# Tuning a minibinder against a folate enzyme

The target is the bifunctional 5,10-methylene-tetrahydrofolate dehydrogenase/cyclohydrolase from an unclassified Parcubacteria group bacterium.

Target sequence: MAIRVDGKSLARSILNEVRKDSAFSALQRKTLLVISVDPSSETVRFIEAKRKIAEDLGIGFSAETLPSDIDPTAFAGHIRSRVYAPDIAGIIIQLPLPTRLDVRQVFNALPVSKDVDVLSEAAFHNYFFNESPVIPPVTGAIDRICQEYRIDVKGKFVAILGAGKLIGAPTLAWFAKQGAQVCSFCDSASTICNILQQADIVVSGIGKPGYVTGAMLKPGVVVFDAGFTVAGGKVLGDFSKDALEGKASLYTPVPGGIGPLTVALIFKNALELHKQYQLI

Starting binder, 72 residues: MKNRPNVLIIDDDDDDDDLELLKKFEEIIEKYLKYLEEDLSPEEQEEELEEILEEFREFMRDYYKSKQGGYS

The binder lays a short strand against the target's strand around Ser184. Its two helices cover a largely hydrophobic surface that includes target Phe124, Phe128, Phe129, Ala169 and Leu172, and its tail reaches toward target Pro96.

All structures and binding outcomes here are computed, not measured. Each trial is compared with the parent, the best design up to that point.

## 1. Phenylalanine 25 to aspartate

What does mutating binder phenylalanine 25 to aspartate do to affinity?

Prediction: It lowers it sharply.

From the first helix, Phe25 rests against target Phe128, Ala169, Leu172 and Ala173. With aspartate, the model finds no reliable binding arrangement. Burying a short, charged side chain among these nonpolar groups is probably too costly.

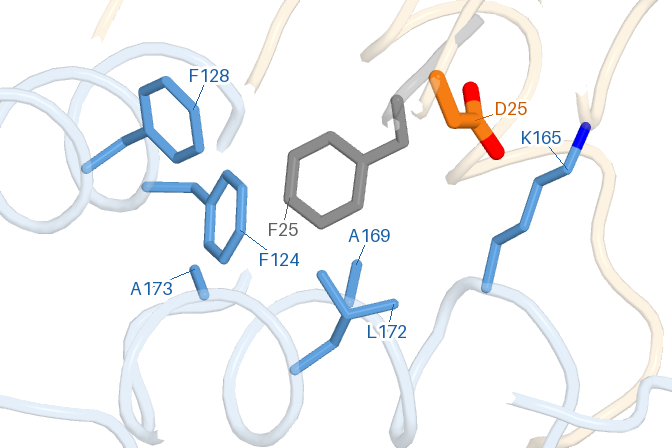
Binder Phe25 to Asp near target Phe128, Ala169 and Leu172, with the old side chain gray, the new one orange and target residues blue. Here and below, any dashes link polar atoms that lie close in one sampled model; only those that persist from model to model count as bonds in the text.

## 2. Tyrosine 32 to proline

Is the tyrosine 32 to proline variant better, worse or the same as the parent?

Prediction: Far worse.

Further along that helix, Tyr32 touches target Phe128 and Phe129 and hydrogen-bonds to the latter's backbone. The proline variant cannot be placed confidently on the target. Proline removes the aromatic ring and lacks a backbone NH, so it likely disturbs the helix too.

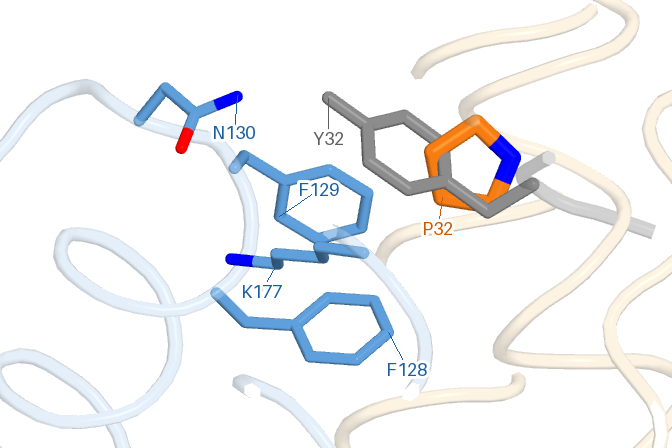
Binder Tyr32 to Pro beside target Phe128, Phe129, Asn130 and Lys177.

## 3. Valine 7 to isoleucine

Does valine 7 to isoleucine reduce affinity?

Prediction: No, affinity seems steady.

Val7, in the binder's strand, only grazes target Leu172 and Val182. Isoleucine meets target Cys183, and binder Ser72 gains a backbone hydrogen bond to target Gln94. Both side chains are branched and suit a strand, which may make them interchangeable. The parent stays.

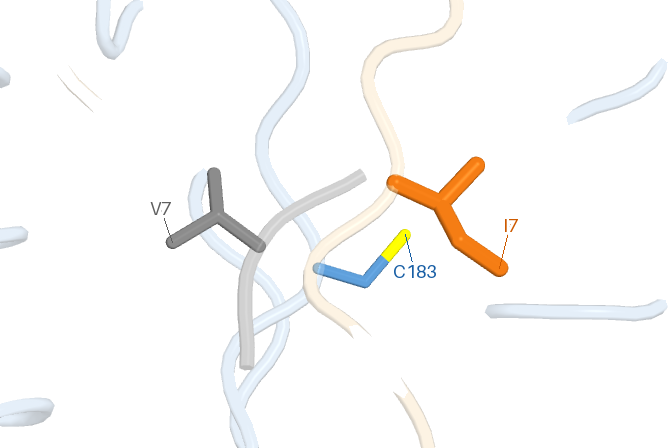
Binder Val7 to Ile near target Cys183, with the old binder overlaid on the new pose.

## 4. Glutamine 68 to asparagine

Might the glutamine 68 to asparagine variant bind more poorly?

Prediction: No, binding should be similar.

In the tail, Gln68 hydrogen-bonds to the backbone of target Leu97 and touches Val103. The shorter asparagine merely brushes target Lys165, suggesting the original contacts contribute little.

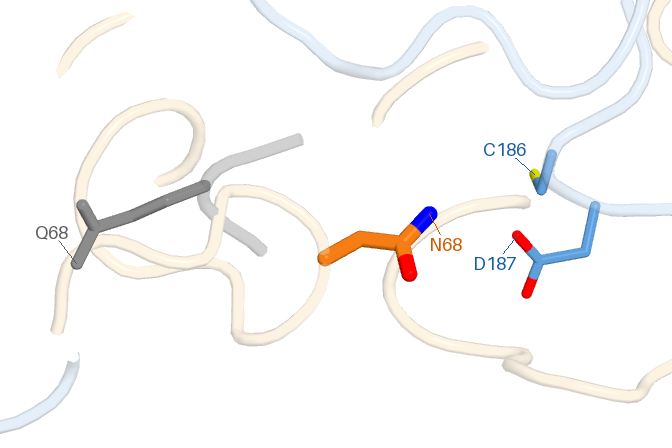
Binder Gln68 to Asn with target Cys186 and Asp187, the old binder overlaid on the new pose.

## 5. Aspartate 11 to glutamate

Is the aspartate 11 to glutamate variant a stronger binder than the parent?

Prediction: No, equivalent.

Asp11, in the loop after the strand, leans on target Cys186. Glutamate keeps the charge but finds no consistent partner. That contact appears dispensable, and the starting design remains the parent.

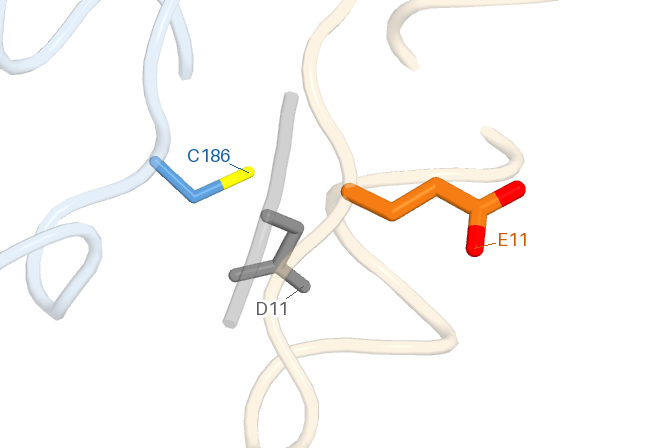
Binder Asp11 to Glu near target Cys186.

## 6. Leucine 53 to lysine

How does leucine 53 to lysine change affinity?

Prediction: It raises it.

Leu53, in the second helix, touches target Phe129. Lysine keeps that contact, adds target His125 and forms a salt bridge with target Glu131. It seems suited to the edge of a hydrophobic patch, where its carbon chain can lie against rings while its positive tip reaches an acid. This variant becomes the parent.

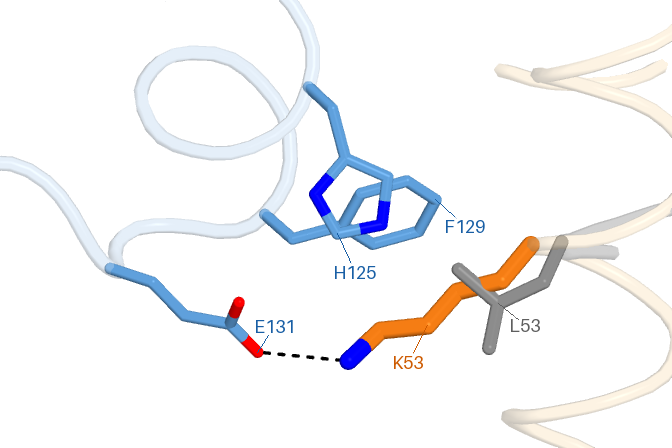
Binder Leu53 to Lys with target His125, Phe129 and Glu131.

## 7. Mutations at 13, 25 and 56

With aspartate 13 to tyrosine, phenylalanine 25 to glutamine and phenylalanine 56 to valine, is binding better, worse or the same?

Prediction: Much worse.

Tyr13 replaces a loop charge near target Asp187, touches target Phe185 and Cys186, and hydrogen-bonds to the Ser184 backbone. Gln25, however, retains only target Leu172. Val56 keeps its neighbors, target Phe124, His125, Phe128 and Phe129, with a smaller side chain. Binder Asp11, Asp18 and Ile29 also lose contacts. Removing two rings plausibly outweighs the gains, though no mutation can be singled out.

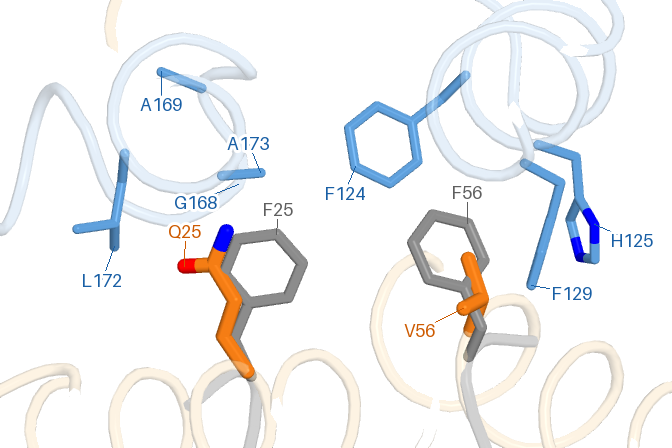
Binder Phe56 to Val and Phe25 to Gln among target Phe124, His125, Phe129 and Leu172.

## 8. Phenylalanine 25 to histidine

Does phenylalanine 25 to histidine weaken binding?

Prediction: Yes, affinity seems to decrease.

Histidine holds on to target Ala169 and Leu172 but loses Phe128 and Ala173, and binder Asp18 leaves target Cys186. Aromaticity alone looks insufficient: this smaller, more polar ring probably fills the space less well.

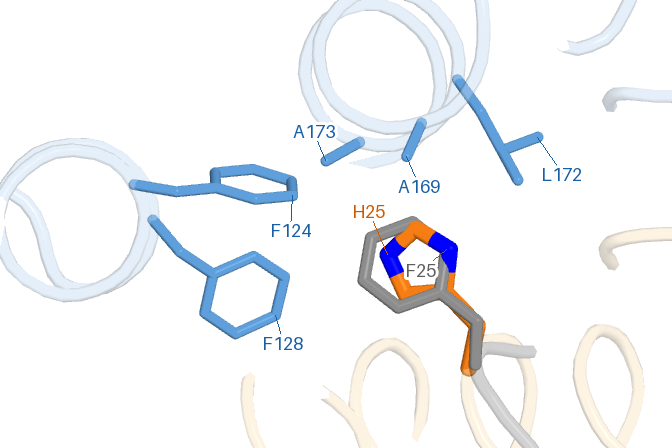
Binder Phe25 to His near target Phe128, Ala169, Leu172 and Ala173.

## 9. Glutamine 68 to leucine

Would glutamine 68 to leucine be expected to impair binding?

Prediction: No, it should stay much the same.

Leucine gives up glutamine's contacts with target Leu97 and Val103, including the hydrogen bond, and touches target Gly164. Binder Tyr71 trades target Ile167 for Val103. The tail apparently rearranges at little cost.

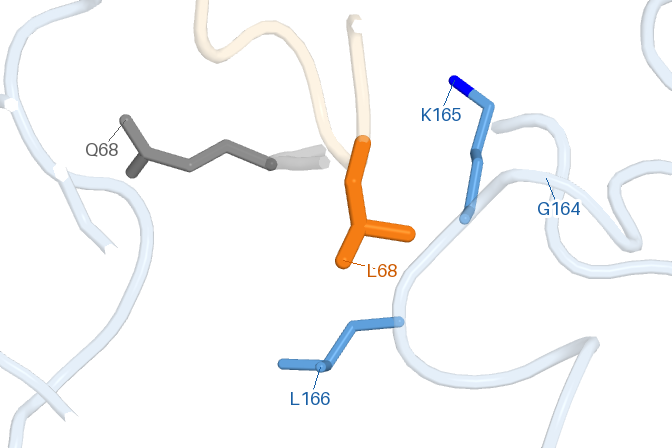
Binder Gln68 to Leu near target Gly164, Lys165 and Leu166, with the old binder overlaid on the new pose.

## 10. Serine 72 to glutamate

Does the serine 72 to glutamate variant bind more strongly than the parent?

Prediction: No, about equally.

The terminal serine skims target Phe46, Gln94, Leu95 and Phe228. Glutamate settles against Leu95 without forming a salt bridge, while binder Asp11, Asp18 and Tyr71 lose contacts. These shifts may offset one another.

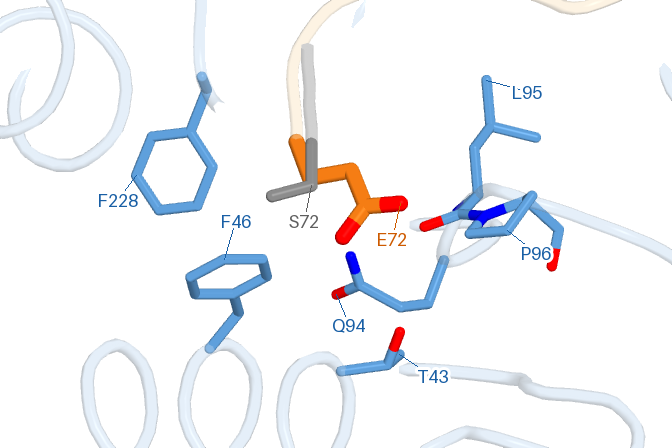
Binder Ser72 to Glu near target Phe46, Gln94, Leu95 and Phe228.

## 11. Glutamine 68 to asparagine

What does glutamine 68 to asparagine do to affinity now that the parent carries Lys53?

Prediction: It leaves it essentially unchanged.

Asparagine loses the links to target Leu97 and Val103 and makes no lasting replacement. Again, the interface seems not to depend on this position.

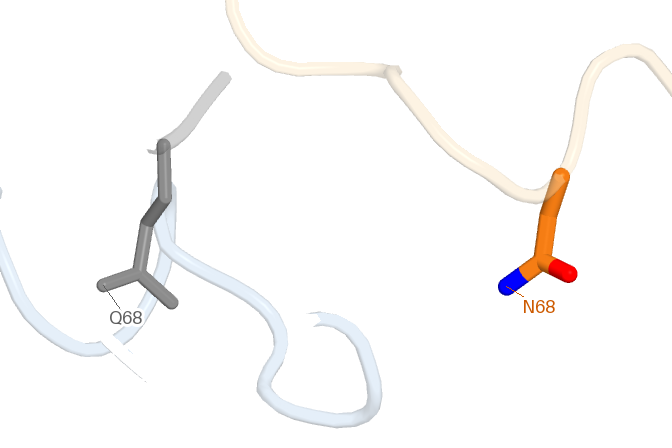
Binder Gln68 to Asn, with no target residue close enough to be drawn.

## 12. Mutations at 11, 25 and 60

Is a variant with aspartate 11 to serine, phenylalanine 25 to tyrosine and methionine 60 to glutamine better, worse or the same?

Prediction: Better.

Ser11 still touches target Cys186. Tyr25 loses target Ala173 but keeps Phe128, Ala169 and Leu172, adding a hydrogen bond to the Ala169 backbone. In the second helix, Gln60 gives up methionine's contact with target Phe124 and hydrogen-bonds to the backbone of target Glu121, which it still touches. Binder Tyr64 gains contact with target Leu119 and a bond to the Ser120 backbone.

Adding hydrogen bonds while keeping a large ring at 25 may explain the gain, but the credit cannot be divided. All three mutations enter the new parent.

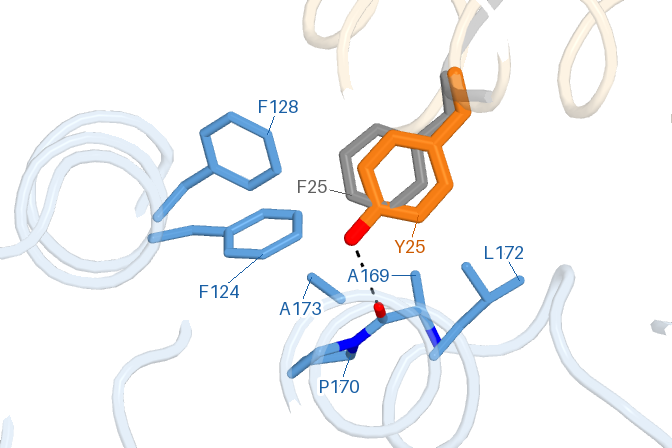
Binder Phe25 to Tyr with target Phe128, Ala169, Pro170 and Leu172.

## 13. Tyrosine 32 to phenylalanine

Does tyrosine 32 to phenylalanine cost the binder affinity?

Prediction: No, affinity appears to hold.

Here Tyr32 hydrogen-bonds to target Asn130 and the Phe129 backbone. Phenylalanine loses both bonds, but still lies against target Phe128, Phe129 and Lys177 and touches Asn130. The ring seems to matter more than its hydroxyl. The parent keeps tyrosine.

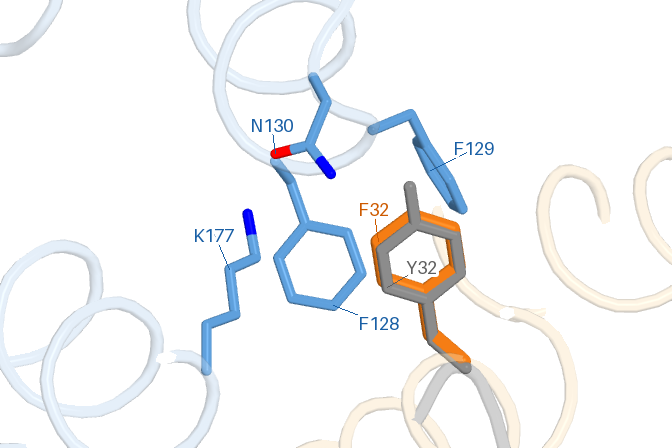
Binder Tyr32 to Phe beside target Phe128, Phe129, Asn130 and Lys177.

## 14. Mutations at 32, 61 and 64

Might tyrosine 32 to methionine, arginine 61 to lysine and tyrosine 64 to leucine together bind more poorly?

Prediction: Yes, poorer binding is expected.

Met32 keeps only target Phe128 and Phe129. In the second helix, Lys61 scarcely reaches target Arg104, which arginine rested against. Leu64 retains target Arg104, Phe107 and Glu121 but loses tyrosine's bonds to the Leu119 and Ser120 backbones. Binder Lys65 now sits near the like-charged Arg104, and binder Leu8, Ile10 and Leu22 shed contacts. Any of these changes could contribute.

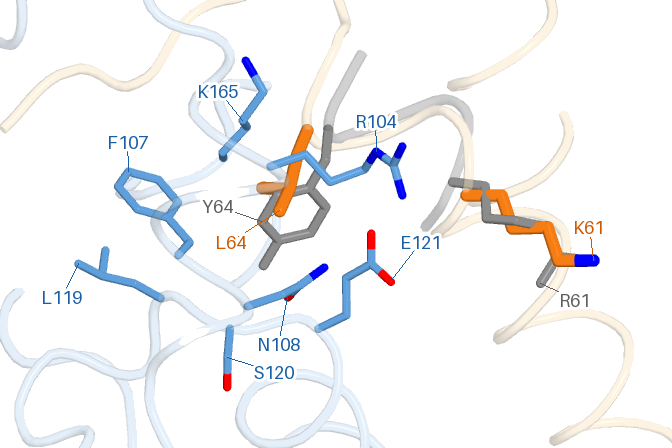
Binder Tyr64 to Leu and Arg61 to Lys near target Arg104, Phe107, Leu119 and Glu121.

## 15. Mutations at 7, 8 and 68

Do valine 7 to isoleucine, leucine 8 to lysine and glutamine 68 to asparagine make a stronger binder?

Prediction: No, a comparable one.

Ile7 loosens valine's contact with target Leu172. Lys8 loses target Cys183 but keeps the backbone hydrogen bonds to Val182 and Ser184, which need no particular side chain. Asn68 bonds to the backbone of target Thr99, whereas this parent's glutamine hardly engages the target, and binder Asp12 gains a bond to the target's Ser190 backbone. Gains and losses may cancel, and the parent stays.

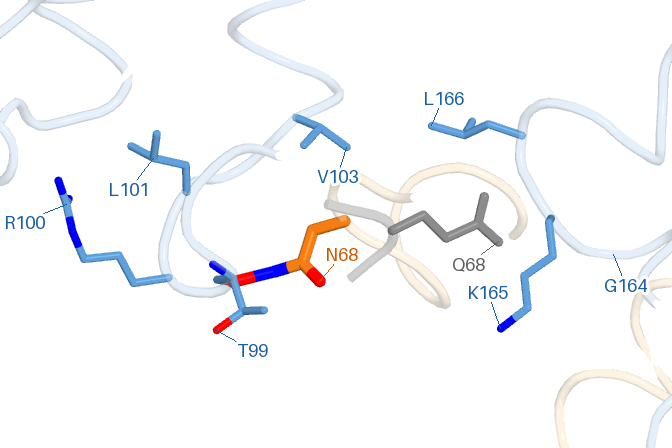
Binder Gln68 to Asn near target Thr99, Val103 and Leu166.

## What this target wants

The best design comes from trial 12 and carries Ser11, Tyr25, Lys53 and Gln60. It is predicted to bind better than the start, with a confidently modelled interface.

Final sequence: MKNRPNVLIISDDDDDDDLELLKKYEEIIEKYLKYLEEDLSPEEQEEELEEIKEEFREFQRDYYKSKQGGYS

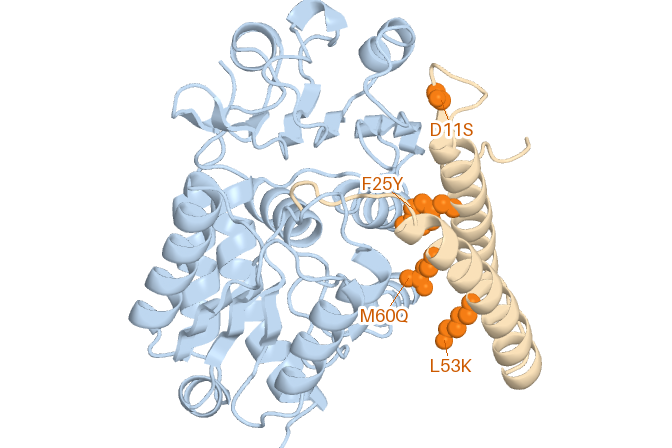
The final complex, with the target pale blue, the binder pale orange and side chains that differ from the start as orange spheres.

The predictions favor large aromatic rings around target Phe128 and Phe129: phenylalanine or tyrosine at binder positions 25 and 32. They also favor lysine at 53, within reach of target Glu131. Ser11, Tyr25 and Gln60 are supported as a set. Binder Phe56 and Tyr64 look worth keeping, though each was replaced only alongside other mutations.

The modelled interface also rests on backbone pairing between the binder's strand and target Val182 to Cys186. Binder positions 7, 11, 68 and 72 appear tolerant of the substitutions tried. The predictions argue against charged or smaller polar side chains at 25, proline at 32, and stripping several aromatic rings from the helices at once.